The target is a nuclear transport factor 2 family protein from Vibrio, possibly a single domain of it: MTSKEVRKPEFLALLDELHNAMVAVDINRLDDMLEDDYSLHHITGYEQPKREWFDVMIDHSFDYHNIRVNTDSLVLAISGSGNSAIVSGKGIFDATINGMHSPWRLEFTHEWYYHITGWRLVCSRYRSY

The starting design is a 63-residue minibinder: KHLNKKEKKERIKVLEPEVAGMKAALKFVKDNTAKDDLKAGMVIPYLIDAIFVDELEIKKNRQ

The two are predicted to dock like this:
Amino acid sequence: MTSKEVRKPEFLALLDELHNAMVAVDINRLDDMLEDDYSLHHITGYEQPKREWFDVMIDHSFDYHNIRVNTDSLVLAISGSGNSAIVSGKGIFDATINGMHSPWRLEFTHEWYYHITGWRLVCSRYRSY
Amino acid sequence: KHLNKKEKKERIKVLEPEVAGMKAALKFVKDNTAKDDLKAGMVIPYLIDAIFVDELEIKKNRQ
Repeated sequence: MTSKEVRKPEFLALLDELHNAMVAVDINRLDDMLEDDYSLHHITGYEQPKREWFDVMIDHSFDYHNIRVNTDSLVLAISGSGNSAIVSGKGIFDATINGMHSPWRLEFTHEWYYHITGWRLVCSRYRSY
Repeated sequence: KHLNKKEKKERIKVLEPEVAGMKAALKFVKDNTAKDDLKAGMVIPYLIDAIFVDELEIKKNRQ
């Protein structure tokens, strides 16, 4: 049994928790899941700081309504030491951005790092597909 | 990005015409392409994100 087979359900659960917190605008939960210097890389290449991302969710200028992941698209890569992981996949992000509501087709890449308190998200990169 | 008040105003003067141009391009693409056109489907999300990012910078510089 490979470490990917054992660890994939764990990362599916982390992904679900992350997405549920985004939809709920659960800033306390997001703050716990994300490293202090977390950044979100937009499809344009803009590297959005953690606090700014929270602000745009709070004021609803970047408002997630529902996130549906294509589980068959998920790819997990774990470092040899087991302390670092990359989770990528495709989803439909039903969201309103500056008043424009659309089902955004996004490919995500989440980089996780293991701390004494658990896995934390280092950065997320998005591409449209 | 340690801009004084004057520099912030000059930055806004650069960004506002660029946002207006992107908004015009977005309207043109939306008005002149079929909804199932895959190439237009790639351009529209990019323009929306670029406009969002620039408008966010404008907002920051107005504070």

The site spans target strands (H42, Y46, F62, I97, M100, W104), loops (I43, T44, S61, N98) and a helix (E52, V56, D59). The binder meets it with its second helix. Binder F52 lies among target H42, V56, S61, F62, I97 and N98, while binder D49 hydrogen-bonds to target H42 and T44. Farther along, binder K59 and K60 form salt bridges with target D59 and E52, respectively.

All structures and outcomes here are computed, and none was measured. Each round alters the incumbent, the best design so far, and is compared with it.

Round 1 tries A50V+K60I, and predicted affinity falls sharply. Binder A50 only grazed target T44, whereas K60 paired with target E52. The variant has no reliable bound position, so its contacts are unknown. Isoleucine cannot form the salt bridge, and branched valine suits a helix less well than alanine, so either could be responsible.

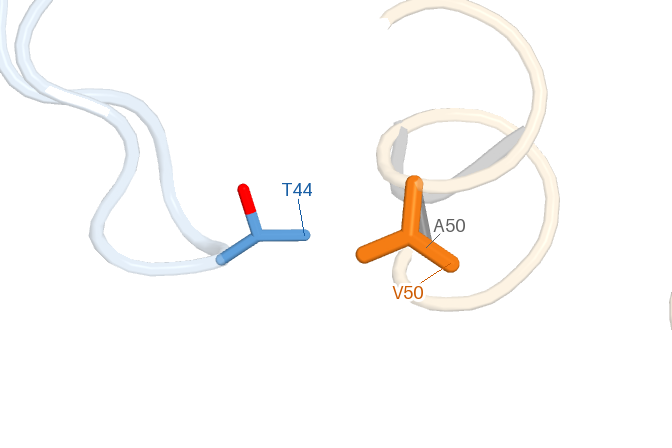
A50V beside target T44, with the variant laid onto the earlier pose; in close-ups the old side chain is gray, the new one orange and the target's residues blue. Here and below, any dashes link polar atoms that lie close in one sampled model; the description keeps to bonds found in a majority of the models.

In round 2, Y46F+F52Q is predicted to impair binding severely. Binder Y46 rested against target T44, and F52 filled a largely hydrophobic pocket. No dependable complex emerges. Replacing that ring with polar glutamine is the likelier cause, although the loss of the tyrosine hydroxyl is not tested separately.

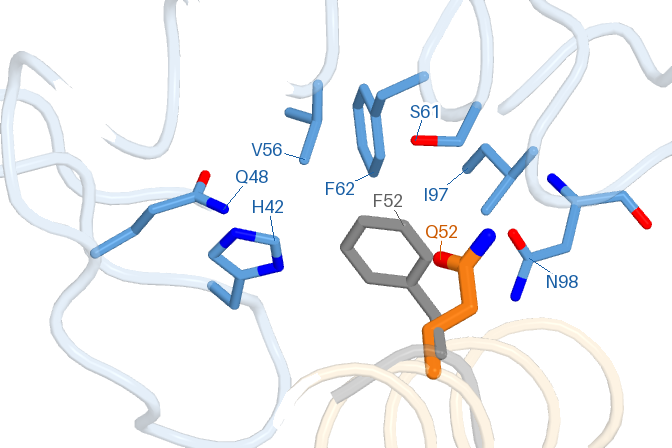
F52Q among target H42, V56, F62 and I97, with the variant laid onto the earlier pose.

With L56Q+K59I in round 3, predicted affinity is much lower. Binder L56 lay against target E52 and V56, and K59 paired with target D59. The new placement is uncertain, but the chemistry suggests two mismatches: a polar amide facing a valine, and a hydrocarbon facing a carboxylate.

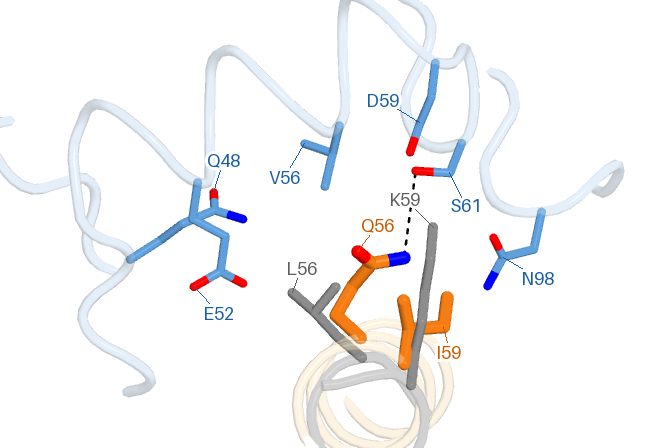
L56Q+K59I near target E52, V56 and D59.

Round 4 brings L56M+K60I, and predicted affinity falls. Methionine keeps binder position 56 hydrophobic, but the salt bridge to target E52 is again impossible, and the binder finds no trustworthy pose. K60I has now appeared in two weaker predictions, which casts suspicion on it without isolating it.

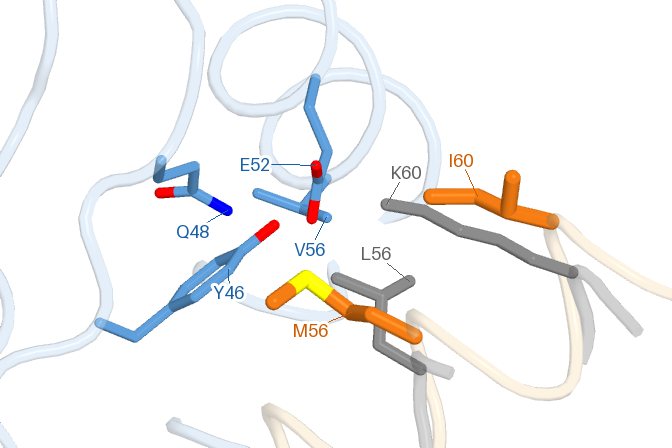
L56M+K60I near target E52 and V56.

D49N+A50V, in round 5, is predicted to impair binding greatly. Binder D49 nestled against target H42, I43 and T44, hydrogen-bonding to H42 and to both the side chain and backbone of T44. The variant cannot be placed with confidence. Asparagine is similar in size but lacks the charge and swaps an acceptor for a donor, which may upset this network. A50V could also contribute.

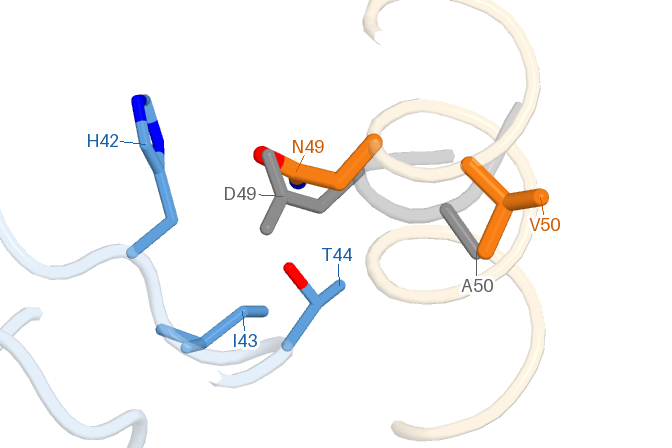
D49N+A50V beside target H42, I43 and T44.

Round 6 tests Y46H+I48F, and predicted affinity falls steeply. Binder Y46 had touched target T44, and I48 had fitted against target M100 and W104. With a smaller, more polar ring at one position and a bulkier side chain at the other, no convincing pose remains to show which matters.

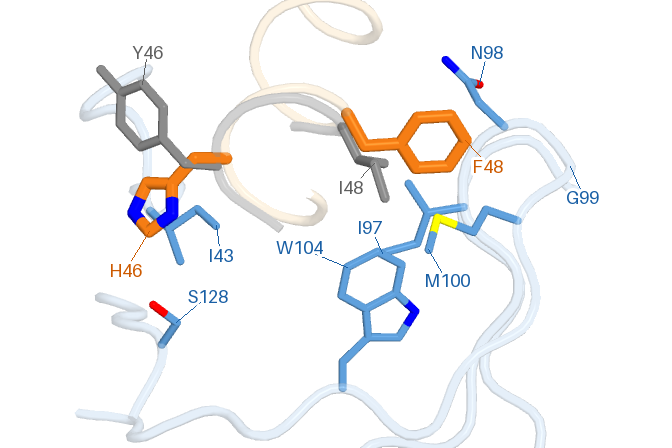
Y46H+I48F with target I43, I97, M100 and W104.

For I48F+A50L in round 7, predicted affinity is lower. Binder F48 still meets target M100 and W104, L50 presses on target T44 where alanine hardly reached, and binder Y46 gains contact with target I43. These contacts do not explain the decline. They do show that F48 can be accommodated, hinting that Y46H contributed to the previous round's loss of pose. The starting design remains the incumbent.

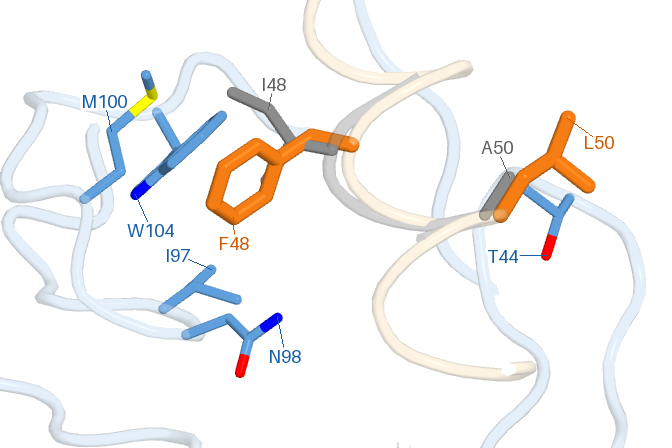
I48F+A50L with target T44, M100 and W104.

Round 8 introduces K39E+M42K, which is predicted to improve binding. Binder position 39 has no lasting target contact as either residue. M42 brushed target S128, and K42 brushes both S128 and Y129. Such light contacts explain little, though lysine may suit the polar end of the target chain, and E39 could steady the binder helix by pairing with K42. Both changes enter the incumbent.

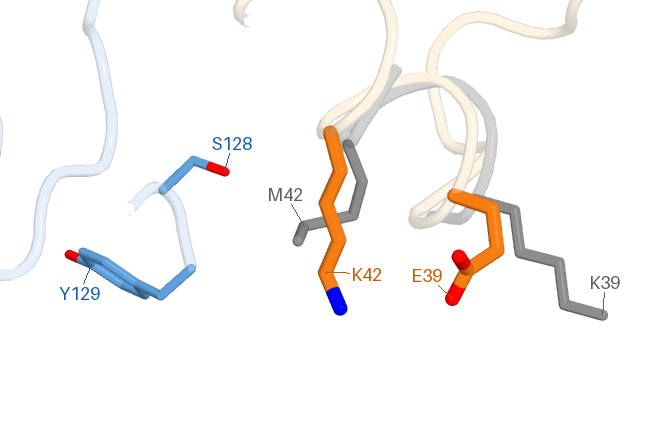
K39E+M42K with target S128 and Y129.

In round 9, K30Q+P45N is predicted to improve binding greatly. Binder K30, in the first helix, grazed target M100, and Q30 makes no regular contact. N45 keeps the proline's contact with target W104 and adds a hydrogen bond to target S102. Binder L38 now reaches target R105, and K42 settles against target S128 and Y129, while binder F52 loses touch with target N98.

Asparagine offers a polar side chain and restores the backbone NH that proline lacks, so it may help the helix seat more closely. P45N is thus the more plausible source of the gain, though it is not tested alone. Both changes are carried forward.

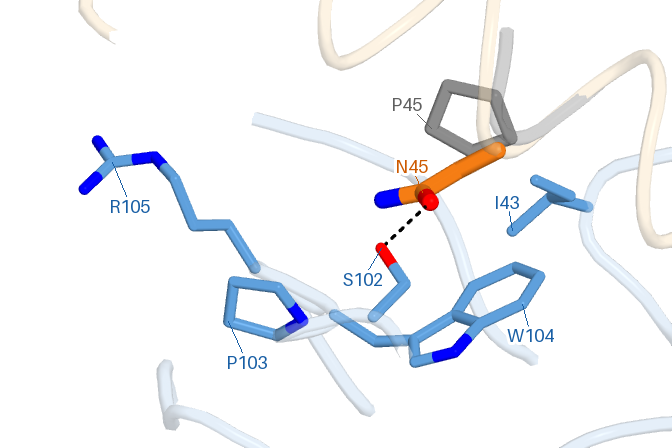
P45N among target S102, P103, W104 and R105.

Round 10 tries A20K+G21T, and predicted affinity is essentially unchanged. Both positions lie in the binder's first helix and stay clear of the target, so the added charge and bulk have no evident partner. The incumbent stands.

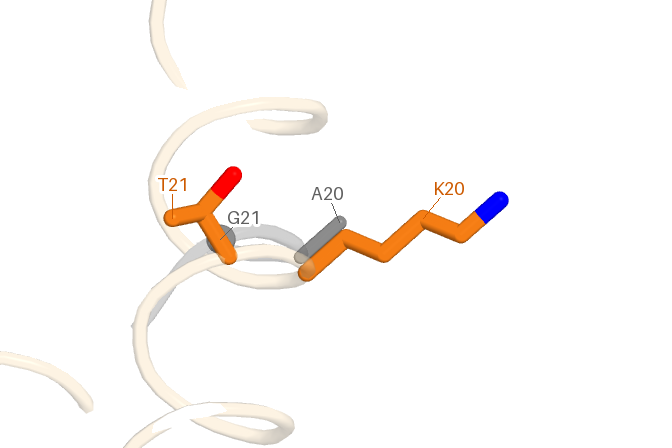
A20K+G21T, with no target residue close enough to draw.

E16L+A34D, in round 11, leaves predicted affinity about level and is not kept. It removes a negative charge from the binder's first helix and adds one to a loop, but neither position engages the target before or after.

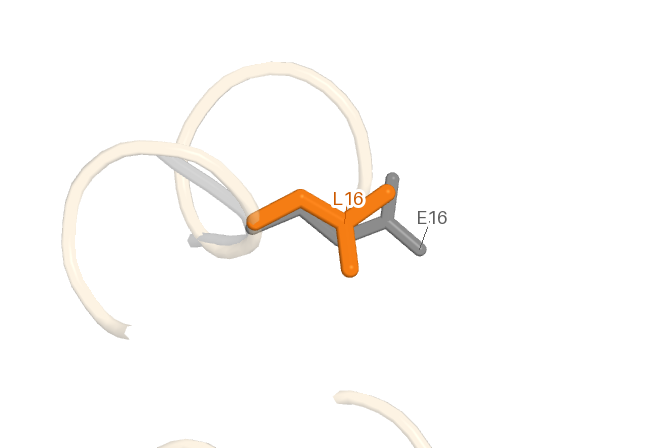
E16L, with no target residue within drawing range.

With Y46W+D49S in round 12, predicted affinity is far lower. Binder W46 touches target I43 as well as T44. S49 stays against target I43 and W104 but loses all the aspartate's hydrogen bonds to H42 and T44. Binder F52 also slips from target H42, while K60 gains packing against target E52. Serine is probably too short to sustain the network, and the extra packing apparently does not compensate. Together with round 5, this points to a need for aspartate, although W46 may share the blame.

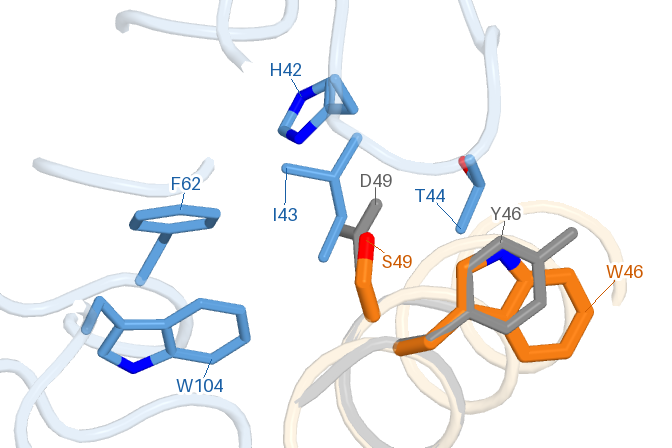
Y46W+D49S with target H42, I43, T44 and W104.

Round 13 tests K1M+E16L, with no appreciable shift in predicted affinity. Charged residues become hydrophobic at the binder's N terminus and in its first helix, both out of contact with the target. Neither change is retained.

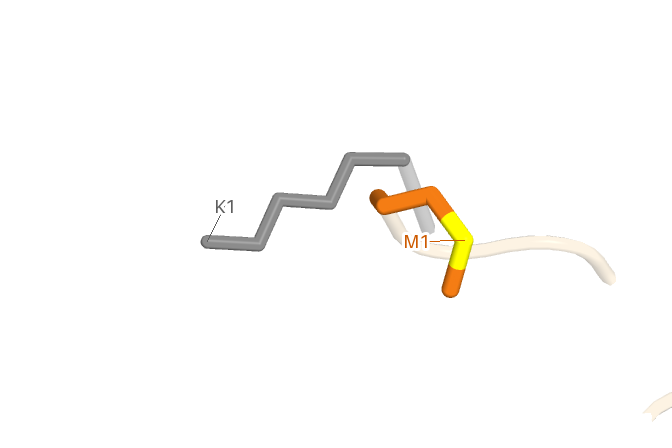
K1M, with no target residue near enough to show.

For E16L+M22L in round 14, predicted affinity holds steady, as does the incumbent. M22L exchanges one hydrophobic side chain for another in the binder's first helix, and neither new leucine reaches the target. E16L has now made little difference with three different partners.

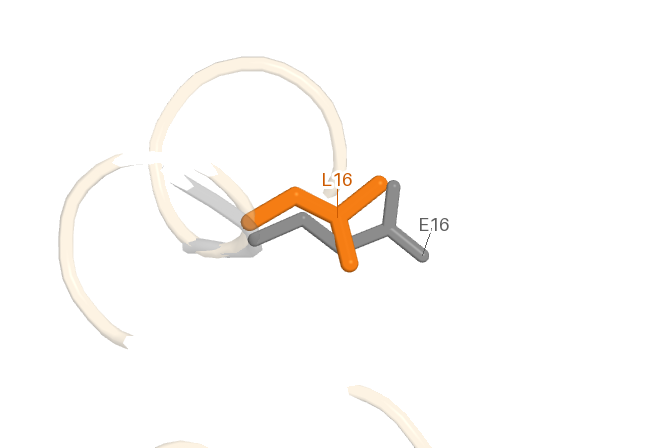
E16L, with no target residue close enough to appear.

Round 15 combines A20K+A34D, and predicted affinity is much the same. The two new charges on the binder again find no target partner, consistent with rounds 10 and 11, and the pair is set aside.

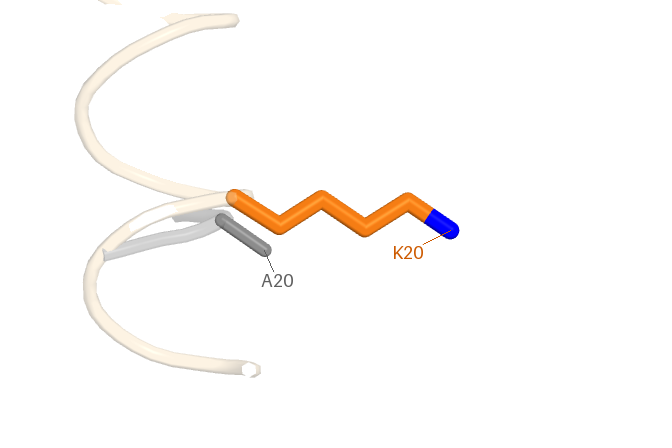
A20K, with no target residue in range.

In round 16, L38M+K60P is predicted to impair binding severely. Binder L38 lay against target R105, and K60 paired with target E52. The variant has no credible bound position. Proline both removes the charge and tends to break a helix, making it a likelier cause than the conservative methionine.

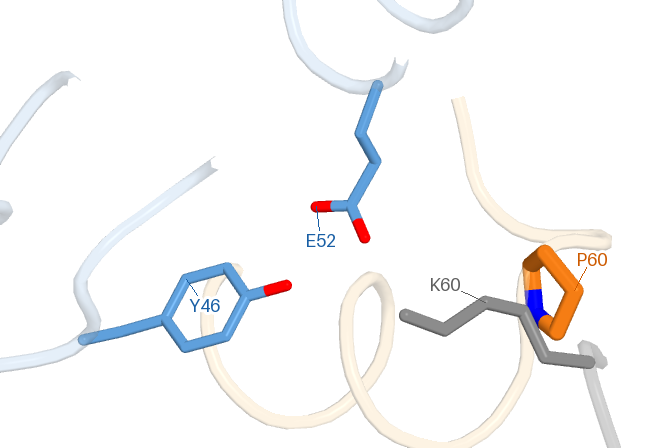
K60P near target Y46 and E52, with the variant laid onto the earlier pose.

The best design is the incumbent from round 9, carrying K30Q+K39E+M42K+P45N. Its interface is modelled with confidence, and its predicted affinity is much higher than at the start: KHLNKKEKKERIKVLEPEVAGMKAALKFVQDNTAKDDLEAGKVINYLIDAIFVDELEIKKNRQ

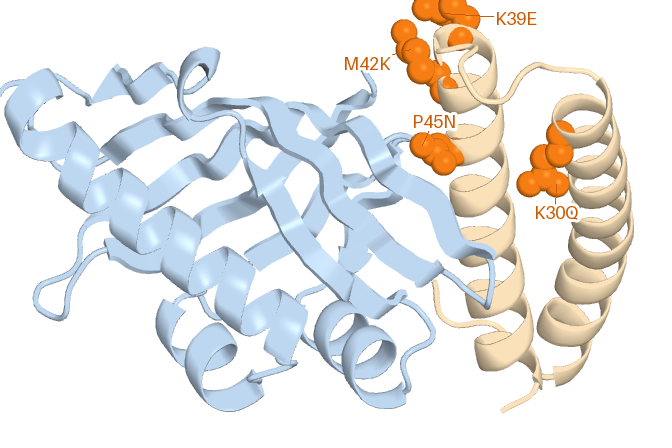
The whole final complex, with the target pale blue, the binder pale orange and the side chains that differ from the start as orange spheres.

Against this target, the predictions favor a binder helix with a hydrophobic center and well-matched polar groups, although paired changes leave each residue's share an inference. The center is binder F52 against target H42, V56, F62 and I97, supported by I48 against target I97, M100 and W104 and by L56 against target V56. Binder Y46 and V53 cover target T44 and Y46, respectively, with a small alanine at binder position 50.

The favored polar groups are aspartate at binder position 49 for target H42 and T44, asparagine at 45 for target S102, and lysines at 59 and 60 for target D59 and E52. Binder E55 adds a hydrogen bond to target N98, while L38 and K42 extend the interface to target R105, S128 and Y129.

The predictions argue against making binder positions 52 or 56 polar, replacing D49 or Y46, enlarging 48 or 50, or giving up either salt bridge, especially for a proline. Changes confined to positions away from the target offer little predicted benefit.